Student: The target is a fibronectin type-III domain-containing protein from Xiphophorus maculatus.

Target sequence: GVKQVVTNLSVFNVTTSSLFVYWTKPKGNSSFYRVHWKGGRINDQINVSETSLTISNLTAGEQYTITVSAVAADKLTEGKSETVVIYTSK

Starting nanobody: QVQLVESGGGLVQPGGSLRLSCAASGFTFSLYSMNWYRQVPGQGLEWVTSISVTGITSYADSVKGRFTVSRDNPKSTVSLQMNSLKPEDTGVYYCMAYIWDEEPEEHWGQGTQVTVSS

Predicted complex (target, then binder):
Amino acid sequence: GVKQVVTNLSVFNVTTSSLFVYWTKPKGNSSFYRVHWKGGRINDQINVSETSLTISNLTAGEQYTITVSAVAADKLTEGKSETVVIYTSK
Amino acid sequence: QVQLVESGGGLVQPGGSLRLSCAASGFTFSLYSMNWYRQVPGQGLEWVTSISVTGITSYADSVKGRFTVSRDNPKSTVSLQMNSLKPEDTGVYYCMAYIWDEEPEEHWGQGTQVTVSS
Repeated sequence: GVKQVVTNLSVFNVTTSSLFVYWTKPKGNSSFYRVHWKGGRINDQINVSETSLTISNLTAGEQYTITVSAVAADKLTEGKSETVVIYTSK
Repeated sequence: QVQLVESGGGLVQPGGSLRLSCAASGFTFSLYSMNWYRQVPGQGLEWVTSISVTGITSYADSVKGRFTVSRDNPKSTVSLQMNSLKPEDTGVYYCMAYIWDEEPEEHWGQGTQVTVSS
């Protein structure tokens, strides 16, 4: 089958230390999502069951690359990731 | 060498509680997210919970409100407090370190058995 890809990956409510990321689930059976964010000295990841996440404890004025992928329930098969790049506020 | 050792499993009655622990070594524990998965009889691996480097937690819908994950960076341990246990929680529980460098790498423990039965 076609690999699941999240859509509409978007970032809101950007502050000096936090941001809110949101996406639309792909068609098909997703068990959870893997969210990774990297910028400066921060390189972190978490799985989530929801289609959104508030990411905190970020460095001000820093560029972050945020990557989200869906993971299928039956084999924990990970679909292709979507990526957004954003700067936190100064 | 990355090593993850789970403990704390056992037999418990429905409605009971257990606390699992995972001792980590061979890597800088505080730099990586930690995860719990379980192998339920007759089913594949199922994600249970994750805790990020900074302590953000997330849970599978089936365990929300009953399970609590925590980490102790000085002791290089991640723990799973399981309350209000149900027979469907029976399985082998695995701790997993997700090391994201140039490419992701999963490191798994050997598992600890949890049995919820009358």

The structures here are computed models, so every effect on binding is a prediction rather than a measurement.

What do the binder edits S58->N and W100->R do in round 1?

Tutor: Predicted affinity is far lower. In CDR3, W100 rests against target H36 and makes a backbone hydrogen bond to target N43, while arginine only grazes them. In CDR2, N58 stays against target I46 and V48, but its hydrogen bond moves from the target's backbone at N47 to S49. Binder S33 also loses its bond to target Q45. Losing the aromatic ring may be the main cost, though neither edit is tested alone. The starting design remains the parent.

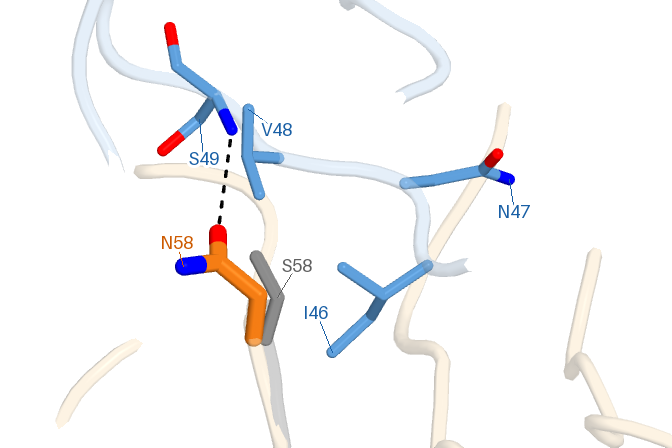
S58->N near target I46, N47, V48 and S49, with the old side chain gray, the new one orange and target residues blue. These views use one predicted model apiece and draw its polar contacts as dashes; some don't hold up in repeat predictions, and the text doesn't count them.

Student: Round 2 tries S50->V and I56->M. What happens?

Tutor: This is expected to be a much weaker binder. In the parent's CDR2, S50 hydrogen-bonds to target N47, and I56 lies against target W37 and I46. Valine has no hydroxyl for that bond, and methionine is longer and more flexible than isoleucine. Either could matter, but the variant cannot be placed reliably, so its contacts are unknown.

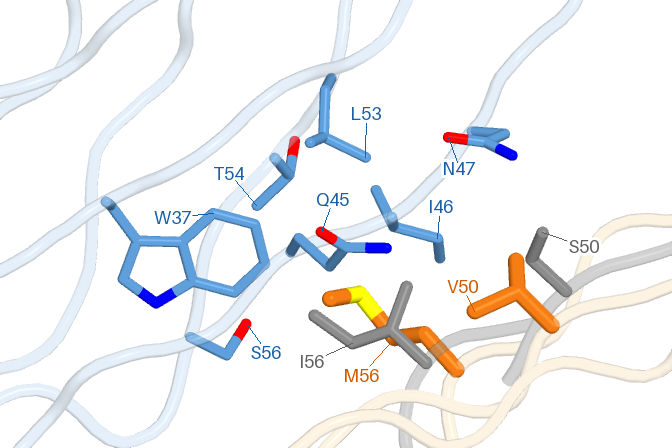
S50->V and I56->M near target W37, I46 and N47.

Student: And I56->Y with S58->Y in round 3?

Tutor: The pair is far inferior by the score, with no dependable binding geometry. Both parent residues touch target I46, so two large rings may crowd that part of the strand.

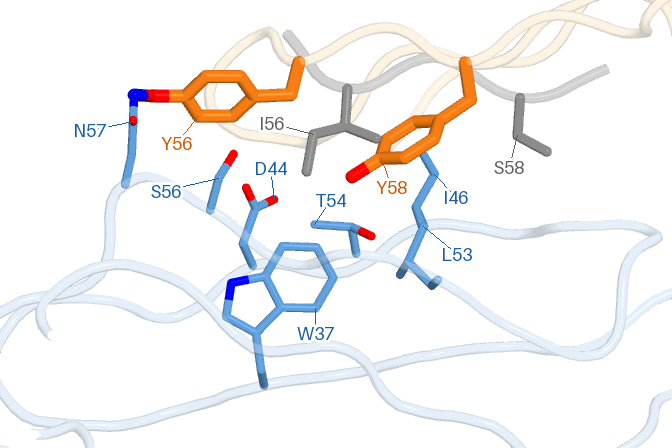
I56->Y and S58->Y near target W37, I46 and L53.

Student: How do S33->V and Y98->E fare in round 4?

Tutor: They are predicted to be harmful. In CDR1, valine still touches target Q45 but loses serine's hydrogen bond to it. In CDR3, glutamate bonds to that same glutamine but gives up tyrosine's packing against it and target R34. Binder Y37, in the framework, also loses its contacts with target R34, N47 and L76. New contacts elsewhere, including its packing against target K75, apparently do not compensate.

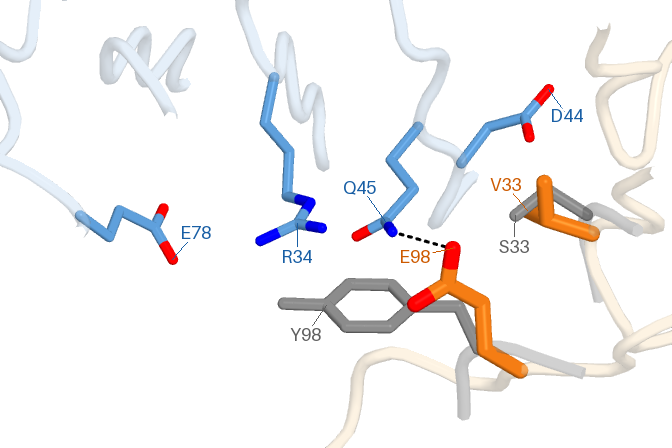
S33->V and Y98->E near target R34, D44 and Q45.

Student: What about S50->Y and S52->T in round 5?

Tutor: Predicted affinity is much lower, and the modeled complex is unreliable. The parent's serines meet the target strand, S50 at its N47 and S52 at its I46. A ring, or even an added methyl group, may not fit there.

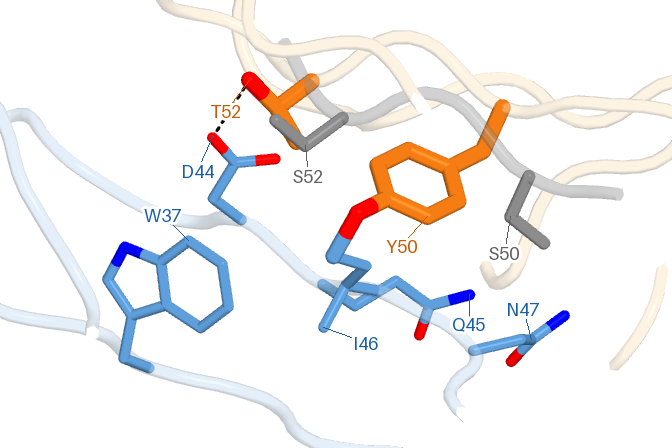
S50->Y and S52->T near target Q45, I46 and N47.

Student: Round 6 pairs S50->F with Y59->T. What is the result?

Tutor: The edits are predicted to be very harmful, leaving the binder's placement uncertain. Y59, in CDR2, bonds to target S49 through its backbone, which threonine could also do. Phenylalanine cannot replace serine's bond to target N47, so position 50 is the likelier cause.

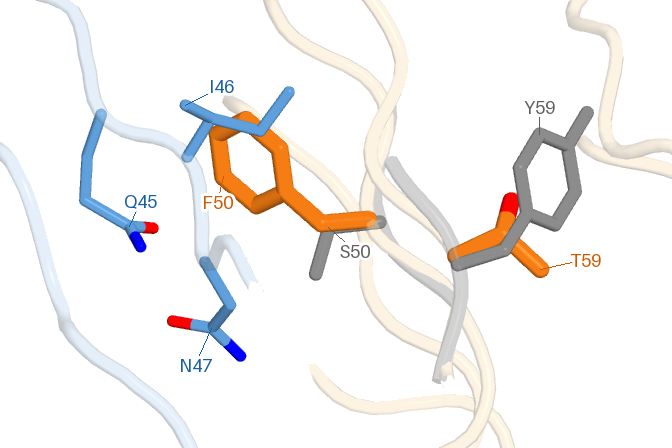
S50->F and Y59->T, laid onto the parent's pose, near target Q45, I46 and N47.

Student: And S50->I with T57->I in round 7?

Tutor: Again the variant is far inferior by the score, without a trustworthy pose. T57, in CDR2, only brushes target I46, whereas S50 bonds to target N47. Valine, tyrosine, phenylalanine and isoleucine at 50 all accompany large losses, suggesting a need for something small and polar, although each comes with another edit.

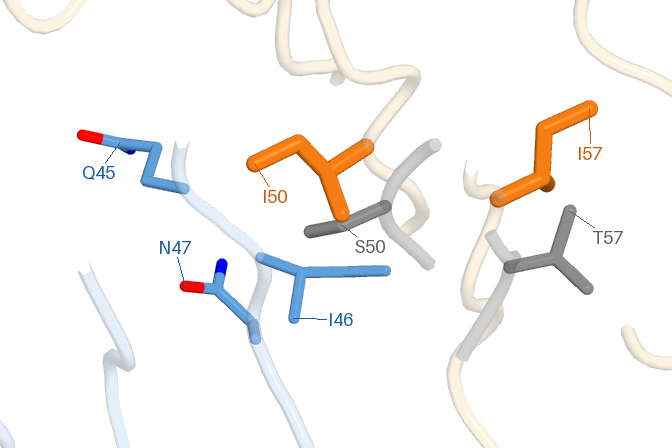
S50->I and T57->I near target Q45, I46 and N47.

Student: What comes of S52->T and S58->Y in round 8?

Tutor: A much weaker binder is expected, and its contacts cannot be read with confidence. Both serines lie against target I46 in the parent. Binder S50 is intact this time, so the apparent intolerance of bulk extends to other parts of CDR2.

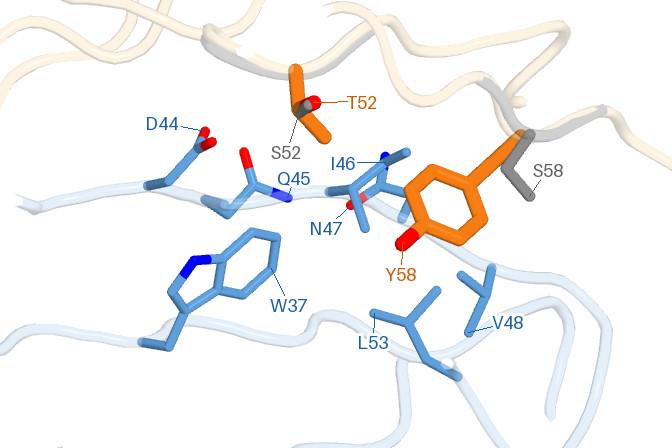
S52->T and S58->Y, laid onto the parent's pose, near target I46, N47 and V48.

Student: Round 9 brings T54->N and I56->T. How does it go?

Tutor: Predicted affinity is far lower, again with no settled placement. In the parent, T54 of CDR2 touches target N57, and I56 covers target W37 and I46. A smaller, more polar threonine may suit that hydrophobic patch poorly, but the asparagine could contribute too.

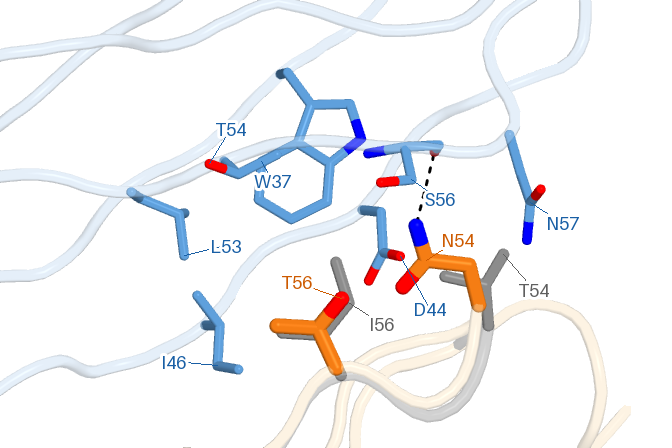
T54->N and I56->T near target W37, I46 and N57.

Student: What do V53->I and I99->L do in round 10?

Tutor: They are predicted to be helpful, and this variant becomes the parent. In CDR2, I53 keeps valine's packing and backbone hydrogen bond with target D44. In CDR3, L99 grazes target N43, where isoleucine has no steady contact. Nearby, binder D101 gains a salt bridge with target K38. A subtle loop adjustment may explain the gain, but neither edit can be credited alone.

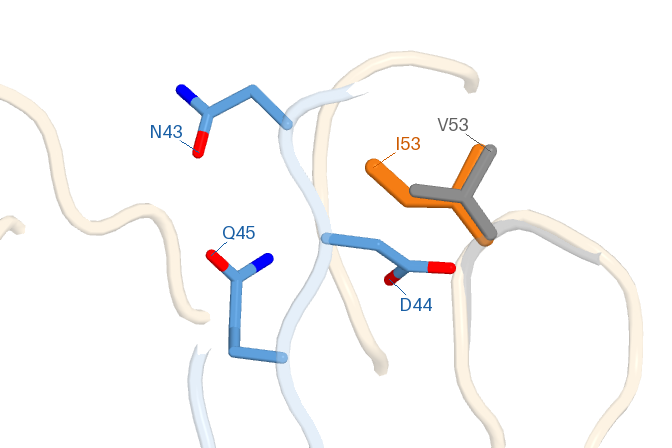
V53->I near target N43, D44 and Q45.

Student: And N35->D with S58->G in round 11?

Tutor: Predicted affinity is higher, so both edits join the parent. In CDR1, N35 scarcely reaches target N47, whereas D35 hydrogen-bonds to it, and a carboxylate is a good acceptor for an amide. G58 gives up serine's packing and hydrogen bond along target I46 to V48. Binder Y37 also loses its bond to target N47, and binder I56 its contact with target I46. The new bond, or glycine's flexibility and small size, may outweigh these losses.

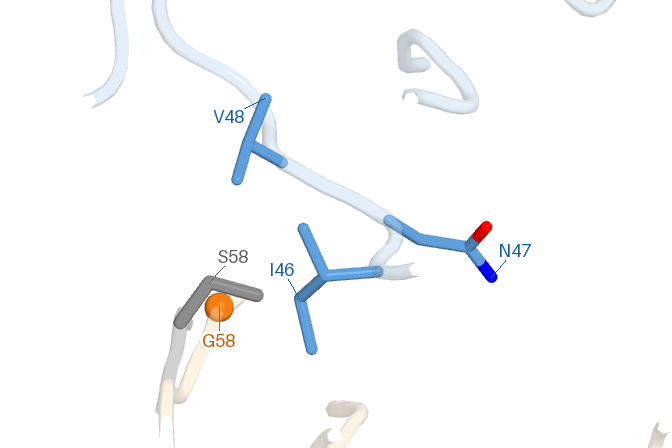
S58->G near target I46, N47 and V48.

Student: Round 12 tries S33->T and L99->W. How does it compare?

Tutor: It is inferior to the new parent by the score. T33 keeps serine's contacts with target Q45 and adds hydrogen bonds to that residue's backbone and to target D44. W99, like leucine, only skims target N43. The contacts do not explain the loss, and they show that extra hydrogen bonds need not mean a better design.

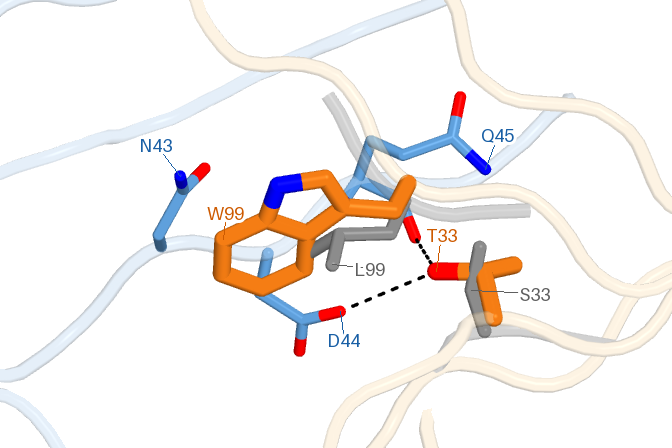
S33->T and L99->W near target N43, D44 and Q45.

Student: What about S52->F and Y98->M in round 13?

Tutor: These are predicted to be very harmful, and no reliable complex emerges. Phenylalanine may be too large where S52 meets target I46, while methionine removes the ring that lies against target R34 and Q45.

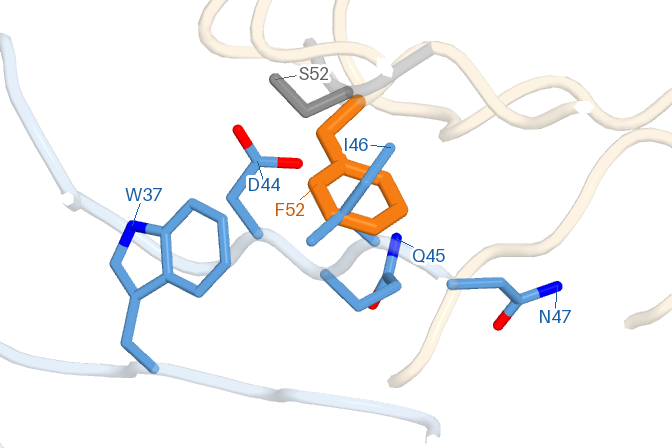
S52->F, laid onto the parent's pose, near target W37, Q45 and I46.

Student: How do W100->Y and D101->Y fare in round 14?

Tutor: They are predicted to be harmless but bring no gain, so the parent stays. Y100 preserves the packing against target H36 and the backbone bond to target N43, suggesting that another aromatic ring can serve. Y101 loses the salt bridge to target K38, which therefore seems dispensable, at least in this pairing.

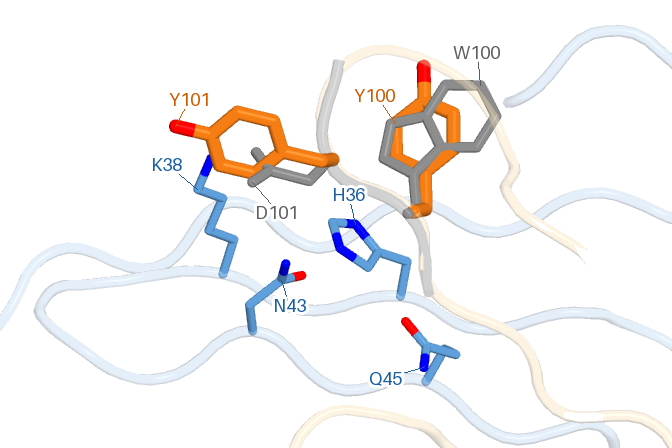
W100->Y and D101->Y near target H36, K38 and N43.

Student: And T54->V with Y59->G in round 15?

Tutor: Predicted affinity is about the same, and neither edit is kept. In this parent T54 only brushes target D44 and N57, while V54 makes a backbone bond to that aspartate. G59 retains the backbone bond to target S49, which probably explains why the tyrosine ring can go.

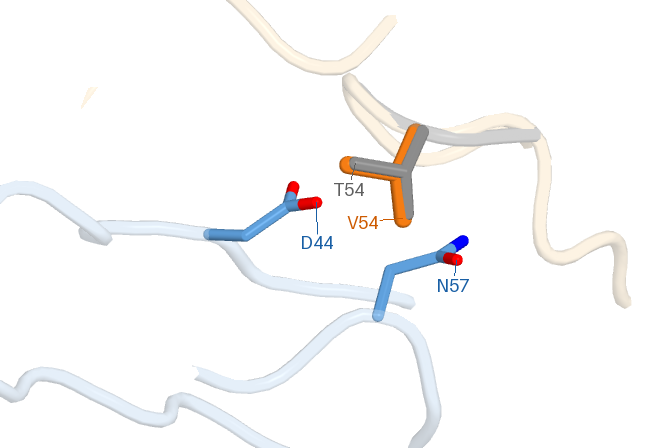
T54->V near target D44 and N57.

Student: Round 16 combines T54->S and D101->Y. What changes?

Tutor: The variant is about level by the score, so the parent is retained. S54 bonds to target D44 through both backbone and side chain, while Y101 again gives up the bridge to target K38. The effects may cancel, or both may be small.

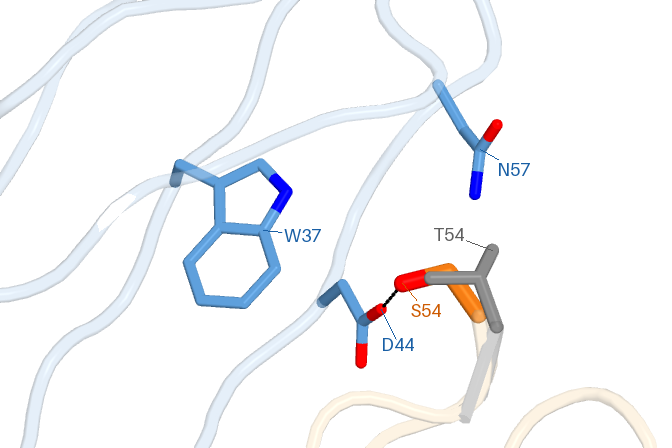
T54->S near target W37, D44 and N57.

Student: What do S52->F and I56->F give in round 17?

Tutor: The variant is expected to be a far weaker binder, and its position on the target is unresolved. The parent's S52 and I56 touch target I46 and W37, respectively. Although that surface is hydrophobic, there may be no room for two phenyl rings.

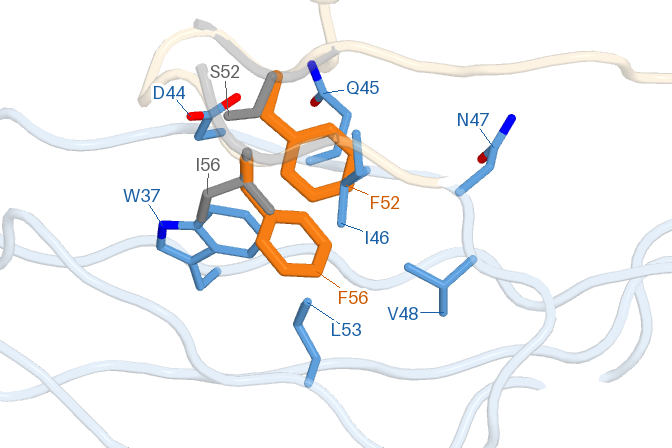
S52->F and I56->F, laid onto the parent's pose, near target W37 and I46.

Student: And D35->E with S52->F in round 18?

Tutor: Predicted affinity is much lower, with no credible pose to inspect. Glutamate keeps the charge but may overreach aspartate's bond to target N47. However, S52->F, beside target I46, accompanies a large loss with three different partners, so this says little about glutamate itself.

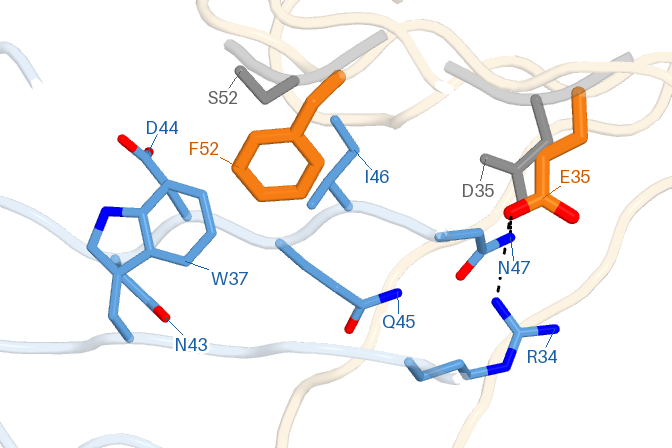
D35->E and S52->F near target R34, I46 and N47.

Student: Which design is best overall?

Tutor: The parent from round 11, carrying N35->D, V53->I, S58->G and I99->L. It is far superior to the start by the score, and its interface is predicted with confidence.

Final sequence: QVQLVESGGGLVQPGGSLRLSCAASGFTFSLYSMDWYRQVPGQGLEWVTSISITGITGYADSVKGRFTVSRDNPKSTVSLQMNSLKPEDTGVYYCMAYLWDEEPEEHWGQGTQVTVSS

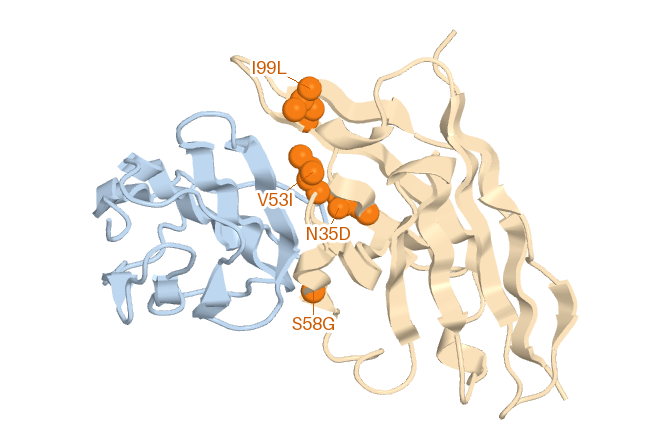
The whole final complex, with the target pale blue, the binder pale orange and the side chains that differ from the start as orange spheres.

Student: What does this target want from a binder?

Tutor: The predictions favor a close fit along the target strand from N43 to V48. On the binder, that means small serines at 50 and 52, hydrogen-bonding S33 and D35 facing target Q45 and N47, and isoleucine at 56 against target W37. D35 is favored together with G58, and I53 together with L99. Aromatic rings appear to suit position 98, against target R34 and Q45, and position 100, against target H36.

The binder's framework also contributes, though no edit tests it. Its W47 lies against target F32 and N47 to S49, its Y37 and L45 cover target L76, and its D61 and K64 bond to target S49, with the lysine also pairing with target E50.

Binder positions 54, 59 and 101 tolerate some substitutions. The main thing to avoid is added bulk at 50, 52, 56 and 58, since every pair of edits that enlarges one of them is predicted to bind far more weakly.